Target, a PaaI family thioesterase from Nocardioidaceae: MTTDRRADVVRAVFDLPLHRSLGLRPVADGDPSAGVELPVSEGTVNPSAVLHGGLVPLLLDVTCFLRLLEDLPEGSHAVTVSTSSSIIAAAREGDVVRCTAQVDRLGRTHAFLSAEVRVGDKVVATGQVVKAVVPG

Starting nanobody, numbered sequentially along its chain: QVQLVESGGGLVQAGGSLRLSCAASGFTFSANSMGWYRQAPGKQRELVAAILASGSADYADFVEGRFTISRGNAKNTVYLQMNSLSVEDTAVYYCATVIVDFFRGIHDYWGQGTQVTVSS

Here is the predicted structure of the unmutated complex.
């Protein structure tokens, strides 16, 4: 296939039923590599009214996927090999968390990314994602 | 396996209407967006309309309110109602979807296309 479908891929990510139900949205319309946002609300908190820690890996994986998509050659894609995270502070009901990522290294066969989850200036979580680069 | 099968194309007079259908199988239809694209001879393939899993629709500017995309999730079918057709709408129309799996990759699927020919 010769048509660049990156816009359709981004649309599909945010249209996934789970992602819609969580309120996941891009930080900047038209620039999905700039990160994603997630409201801390009844549907995303644990019993202590803080962001459910299980959503941190989801935020990291989606954010890194979208960030890496900008740097990959046309027709190739990446699949997740591993993720790791550290939860550093609570995000409470009423907050909006933002997850941003950077590409630490893009090699021929693997990509290494780091990411942070924040509420304003407060770091809520950090993590790393390793992706395998698959030629299209 | 994922299959997309278009139907409903044909020859129509300018000002007329056609309804295209795309029967989909091999994936969770209700969880994925669907799109209609077209390609006229000598031109690049272009988006006509897209419909999200949520049901929200988006249209190319050239559609100018003449076309309507819809989906029947019970029948795994996406439709394109085309009204007020003009010669410029002559093209092969393709149904398409992209499936994003963070562990298995990005998979891009297209139908074989259905010809729409608008005569003056």

All structures and binding outcomes here were predicted by computer, and none was measured.

## Design 1: A96L/Y109N

A96L/Y109N was predicted to bind more weakly than the starting nanobody, which remained the incumbent, or best design so far. Neither Ala96 nor Tyr109, at opposite ends of the binder's CDR3 loop, had touched the target consistently, yet the mutant could not be placed reliably. Lost contacts did not explain this, though one or both residues may have supported the loop's shape.

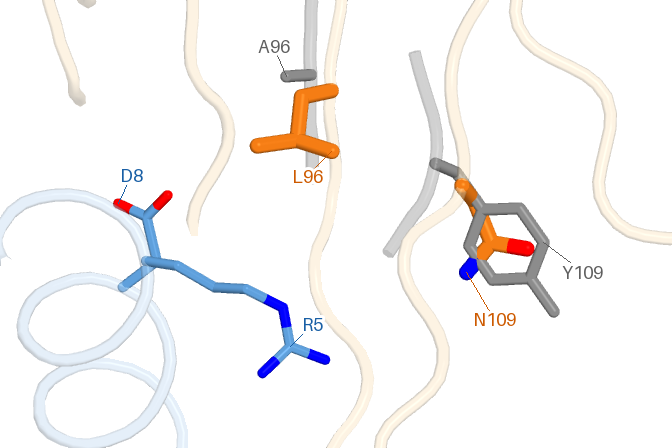
A96L/Y109N, with old side chains in gray, new ones in orange, and target residues Arg5 and Asp8 in blue. Each close-up shows one of several predicted models, with close polar atoms joined by dashes; some don't hold up in repeat predictions, and the text doesn't count them.

## Design 2: S33P

S33P was predicted to stabilize the complex and became the incumbent. In CDR1, Ser33 had only grazed the target's Asp15, whereas proline rested against Ala12 on a target helix. The binder's Ser54 also gained a backbone hydrogen bond to Asp15. A nonpolar ring suits alanine's methyl group, and proline's rigidity may have helped position the neighboring loops.

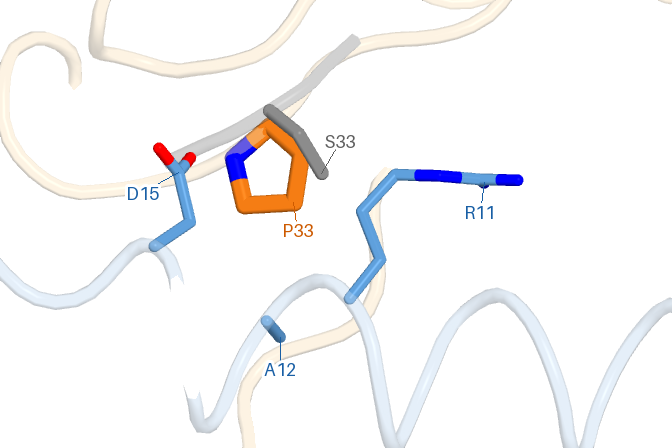
S33P beside the target's Arg11, Ala12 and Asp15.

## Design 3: G105H

With G105H, the nanobody was predicted to bind more weakly, and the mutation was dropped. Gly105 in CDR3 had lightly brushed the target's His77 and Val79, and the histidine variant had no dependable modelled position. Glycine needs little room and allows unusual backbone angles, either of which may have mattered beside this target strand.

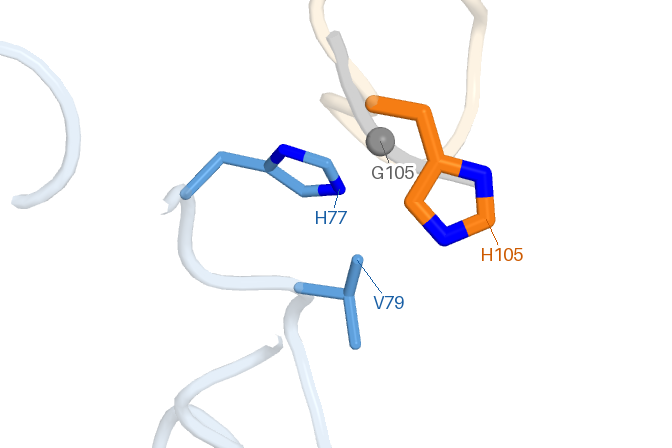
G105H near the target's His77 and Val79.

## Design 4: F102P/F103Y

The CDR3 pair F102P/F103Y was predicted to bind more tightly and was carried forward. Phe102 had lain against the target's Val13, Asp61, Val62 and Phe65, with a backbone-to-backbone hydrogen bond to Thr80. Proline covered less of that surface, retaining Asp61 and Phe65, while its backbone bonded to the target's Thr80 and Lys131.

Next door, Phe103 had leaned on Thr80. Tyrosine kept that contact, reached Asp61 and took over the backbone pairing with Thr80. The loop may have sat better along the target strand, but this design alone could not separate the two mutations.

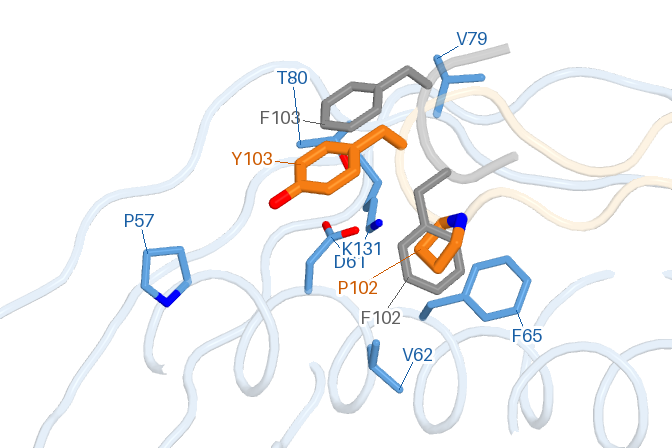
F102P/F103Y among target residues including Asp61, Phe65, Thr80 and Lys131.

## Design 5: Y103F

The reversion Y103F left predicted binding essentially unchanged, so the incumbent kept Tyr103. Phenylalanine preserved both the packing and the backbone pairing with the target's Thr80, and a backbone hydrogen bond replaced the packing against Asp61. The tyrosine hydroxyl therefore seemed dispensable, pointing to Pro102 as the likelier source of the previous gain.

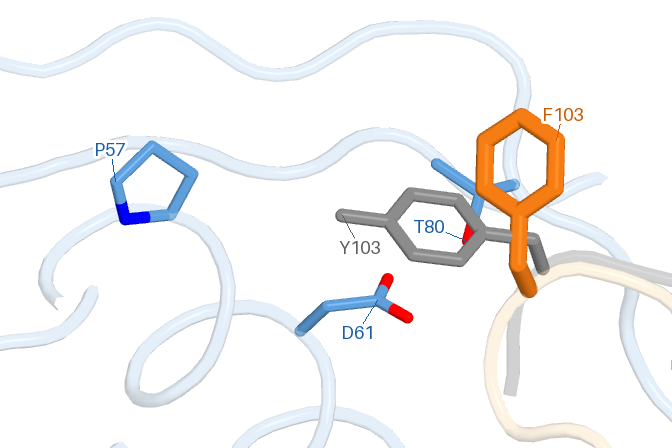
Y103F with the target's Pro57, Asp61 and Thr80.

## Design 6: P33Y/P102A

P33Y/P102A was predicted to destabilize the complex severely and was rejected. Tyr33 reached beyond proline's partner, target Ala12, to Asp8 and Arg11. Ala102 paired its backbone with the target's Thr80 but gave up Asp61, Phe65 and the bond to Lys131. Elsewhere in the binder, Ser54 lost a hydrogen bond to Asp15, Val100 lost contact with Ala12, and Tyr103 with Asp61. Alanine may have been too small for its site, or tyrosine's bulk may have displaced the binder.

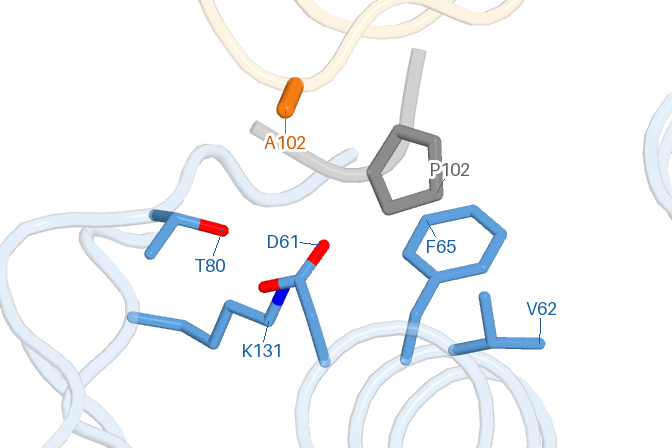
P102A facing the target's Asp61, Val62, Phe65, Thr80 and Lys131.

## Design 7: A53K/Y103M

The A53K/Y103M design was predicted to bind far more weakly, leaving the incumbent in place. Ala53 in CDR2 had bonded through its backbone to the target's Asp15, and the binder's Tyr103 had engaged target Asp61 and Thr80. No trustworthy arrangement emerged for the mutant. A positive charge near the target's Arg20 was one possible cause, and a flexible methionine at the strand pairing was another.

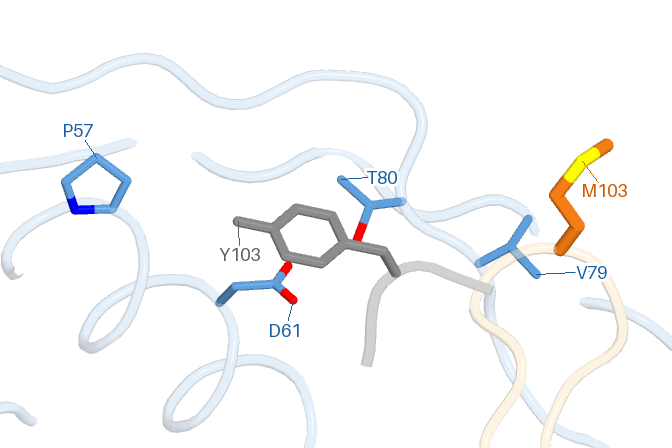
Y103M, overlaid on the incumbent's pose, with the target's Pro57, Asp61, Val79 and Thr80.

## Design 8: V98T/P102D

Much weaker binding was predicted for V98T/P102D, and neither CDR3 mutation was kept. Val98 had only skimmed the target's Met1 and Arg5, while Pro102 had sat against its Asp61 and Phe65. The new complex was too uncertain to read. Aspartate would bring a negative charge beside an acid and a hydrophobic ring, a plausible penalty, although the polar threonine could also have contributed.

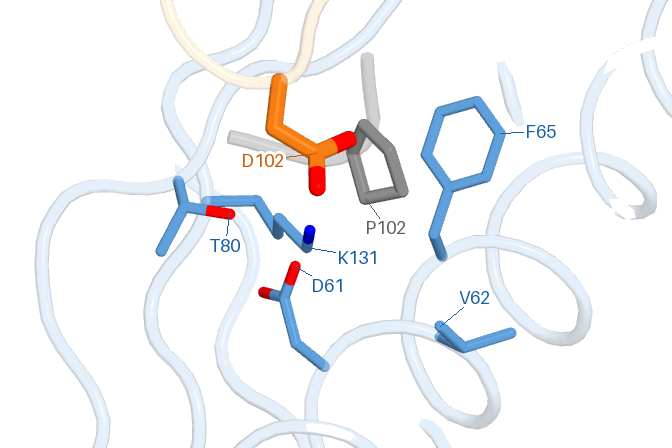
P102D with target residues including Asp61, Val62 and Phe65.

## Design 9: P102W/I106V

Together, P102W/I106V were predicted to destabilize the complex greatly, so the incumbent stood. Ile106 in CDR3 had nestled against the target's Val9, Phe65 and His77, with a backbone hydrogen bond to His77. Since the binder's Pro102 also touched Phe65, both mutations altered the same patch, and the mutant found no convincing placement. Tryptophan may have overfilled the space, or the shorter valine may have left a gap.

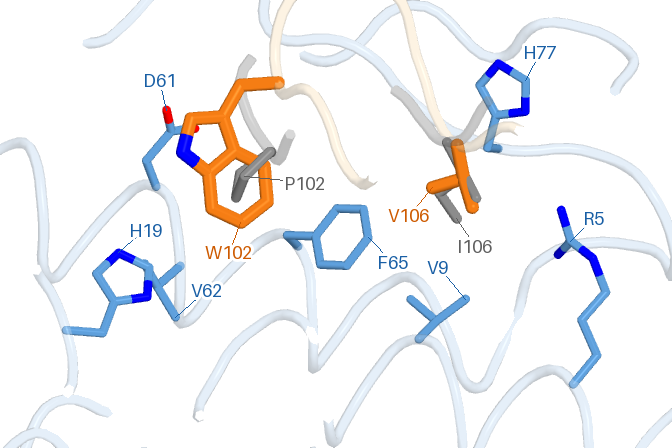
P102W/I106V among target residues including Val9, Asp61, Phe65 and His77.

## Design 10: V98M

V98M was predicted to make the nanobody bind more tightly, giving a new incumbent. Where valine had scarcely reached the target's Met1 and Arg5, methionine lay against Asp8 and Val9 on the target helix. Its longer, flexible, nonpolar side chain probably bridged a gap that valine could not. This apparently outweighed the lost contact between binder Pro102 and target Asp61.

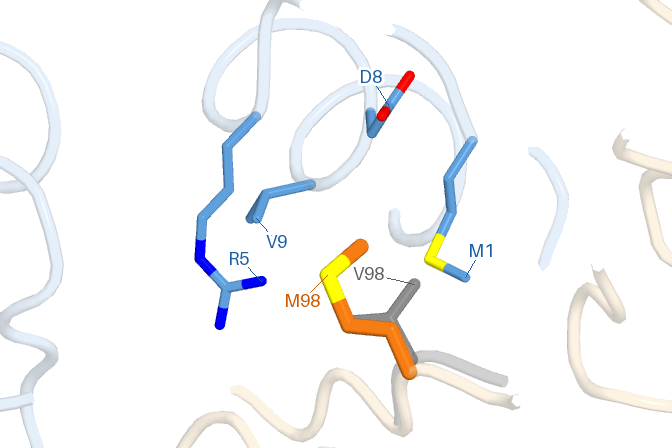
V98M beside the target's Met1, Arg5, Asp8 and Val9.

## Design 11: V100I

The V100I variant was predicted to bind more weakly and was set aside. Val100 in CDR3 had fitted among the target's Val9, Ala12 and Phe65. Isoleucine kept Val9 and Phe65 but lost Ala12, and contacts regained by the binder's Pro33 with Ala12 and Pro102 with Asp61 did not compensate. The site seemed already full, so that even one extra carbon disturbed the fit.

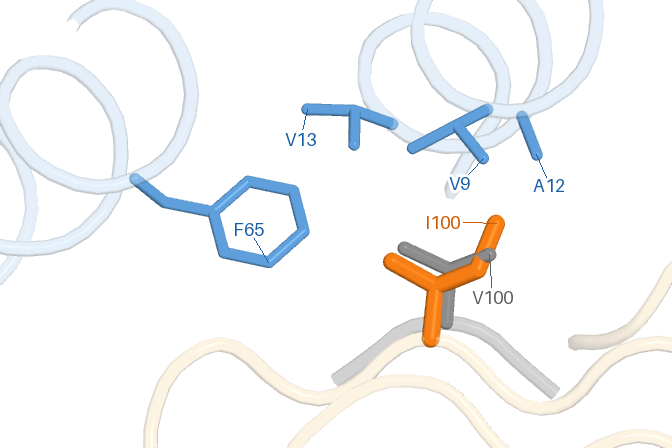
V100I among the target's Val9, Ala12, Val13 and Phe65.

## Design 12: I106H

A large destabilization of the complex was predicted for I106H, and isoleucine was retained. It had contacted the target's Val9, Phe65 and His77, whereas the histidine variant could not be positioned with any certainty. Because this mutation came alone, the loss belonged to position 106. A flat, polar ring was probably a poor substitute for a branched hydrocarbon on this largely hydrophobic surface.

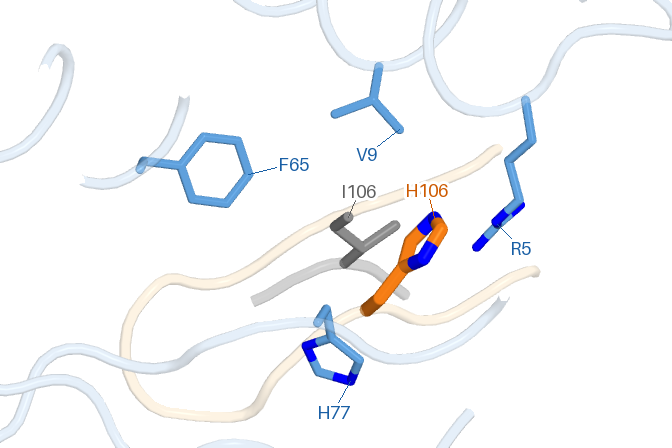
I106H, overlaid on the incumbent's pose, with the target's Arg5, Val9, Phe65 and His77.

## Design 13: G105H

G105H, now in a binder carrying Met98, Pro102 and Tyr103, was predicted to bind far more weakly and was discarded. Glycine had grazed the target's His77, Ala78 and Val79, and histidine made only faint contact with His77 and Val79. Meanwhile, the binder's Pro102 lost its backbone hydrogen bond to target Thr80. That loss further along the loop suggested that glycine mattered for the shape of CDR3.

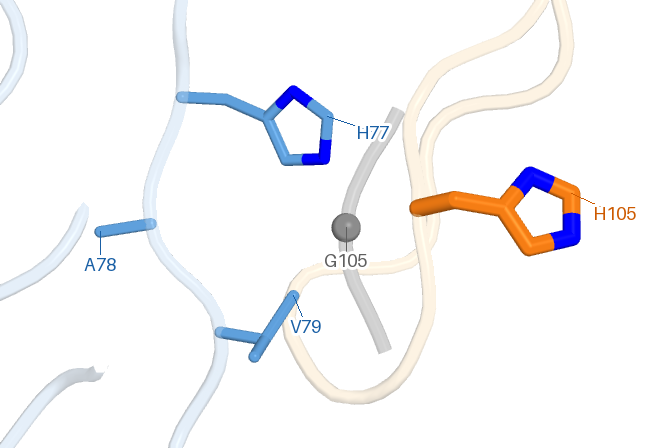
G105H alongside the target's His77, Ala78 and Val79.

## Design 14: P102L/Y103D

P102L/Y103D was predicted to stabilize the complex and replaced the incumbent. Pro102 had been packing only against the target's Phe65. Leucine reached Asp61 and Val62 as well, and kept the backbone bond to Lys131, though not the one to Thr80. Asp103 preserved tyrosine's packing and backbone pairing with Thr80 and added another hydrogen bond to it.

There were apparent costs: Asp103 lay near the like charge of target Asp61, and the binder's Ile106 lost its hold on target His77. Fuller hydrophobic packing, the added bond or both may have paid for them.

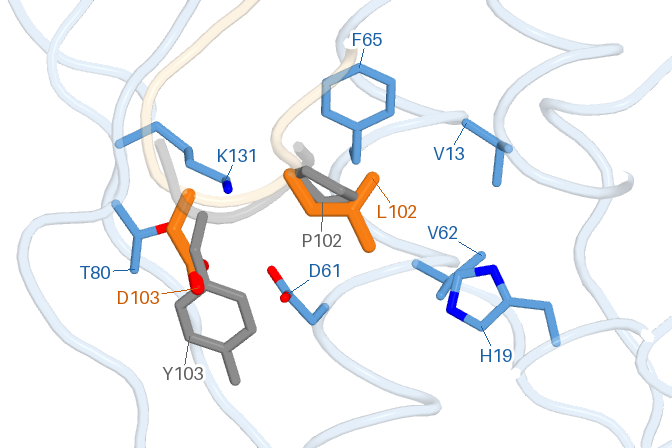
P102L/Y103D among target residues including Asp61, Val62, Phe65, Thr80 and Lys131.

## Design 15: S30I/D108G

With S30I/D108G, the nanobody was predicted to bind much more weakly, and the incumbent stayed. Ser30 in CDR1 had hardly touched the target's Pro17, but Asp108 in CDR3 had formed a salt bridge with its Arg5. The mutant gave no reliable complex. Removing the charge pair was the more obvious suspect, although neither mutation was tested alone.

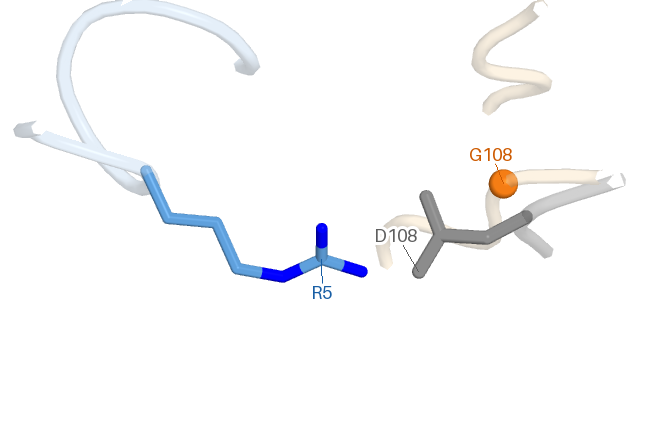
D108G, overlaid on the incumbent's pose, with the target's Arg5.

## Design 16: S54Q/D103L

S54Q/D103L was predicted to destabilize the complex and was not adopted. In CDR2, Gln54 kept the backbone bond to the target's Asp15 and reached Arg20, but lost serine's other hydrogen bond to Asp15. Leu103 merely brushed the target's Val79 and Thr80, without aspartate's hydrogen bonds. The binder's Ile106 recovered contact with target His77, which seemingly could not offset the polar contacts lost at either site.

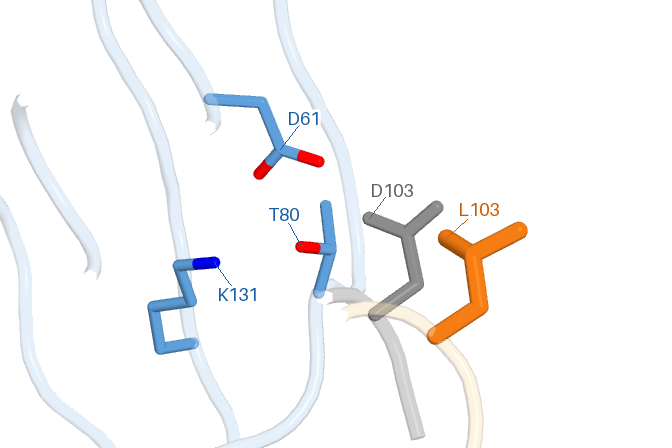
D103L near the target's Asp61, Thr80 and Lys131.

## Design 17: A53R

Weaker binding was predicted for A53R, so alanine remained. Its backbone bond to the target's Asp15 gave way to contact between the new arginine and the target's Arg20, bringing positive charges together. The binder's Leu52 also lost its packing against Asp15, Ser54 its backbone bond to that residue, and framework Leu47 its contact with target Met1. Although binder Ile106 re-engaged target His77, repulsion or bulk probably pushed CDR2 out of place.

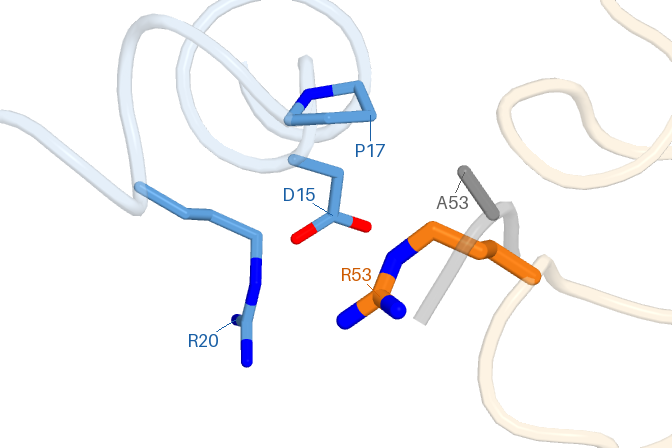
A53R beside the target's Asp15, Pro17 and Arg20.

## The final design

Design 14 was the best overall. It carried S33P/V98M/F102L/F103D relative to the starting nanobody and was predicted to bind far more tightly, with a confidently modelled interface.

Final sequence: QVQLVESGGGLVQAGGSLRLSCAASGFTFSANPMGWYRQAPGKQRELVAAILASGSADYADFVEGRFTISRGNAKNTVYLQMNSLSVEDTAVYYCATMIVDLDRGIHDYWGQGTQVTVSS

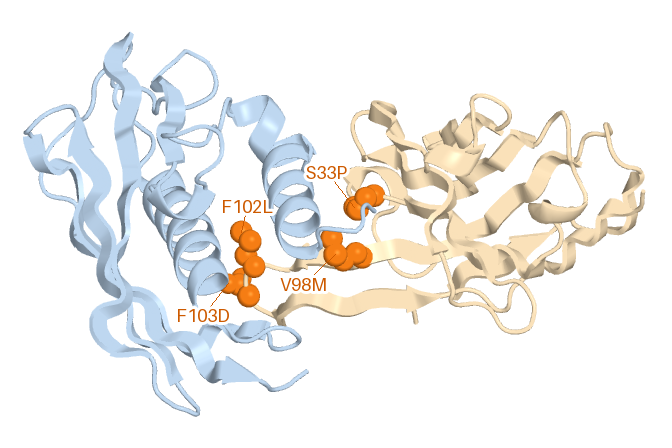
The whole final complex, with the target in pale blue, the binder in pale orange and side chains that differ from the start as orange spheres.

## What the target wanted from a binder

The predictions favored nonpolar CDR3 side chains of the proper size over the target's Val9, Ala12, Val62 and Phe65: a long methionine at binder position 98, a compact valine at 100 and isoleucine at 106. Leucine or proline served at 102, while alanine, aspartate and tryptophan there appeared only in much poorer double mutants. In CDR1, proline was preferred to serine at 33, facing target Ala12.

Around this core, the favored designs kept polar anchors. Binder position 103 paired its backbone with target Thr80, as aspartate, tyrosine or phenylalanine. The binder's small Ala53 and Ser54 held target Asp15, and its Asp108 met target Arg5. The predictions argued against enlarging the binder's Val100 to isoleucine, putting histidine at 105 or 106, or placing a long, positive side chain at 53. They also advised care with Ala96 and Tyr109, whose joint replacement weakened modelled binding even though neither steadily touched the target.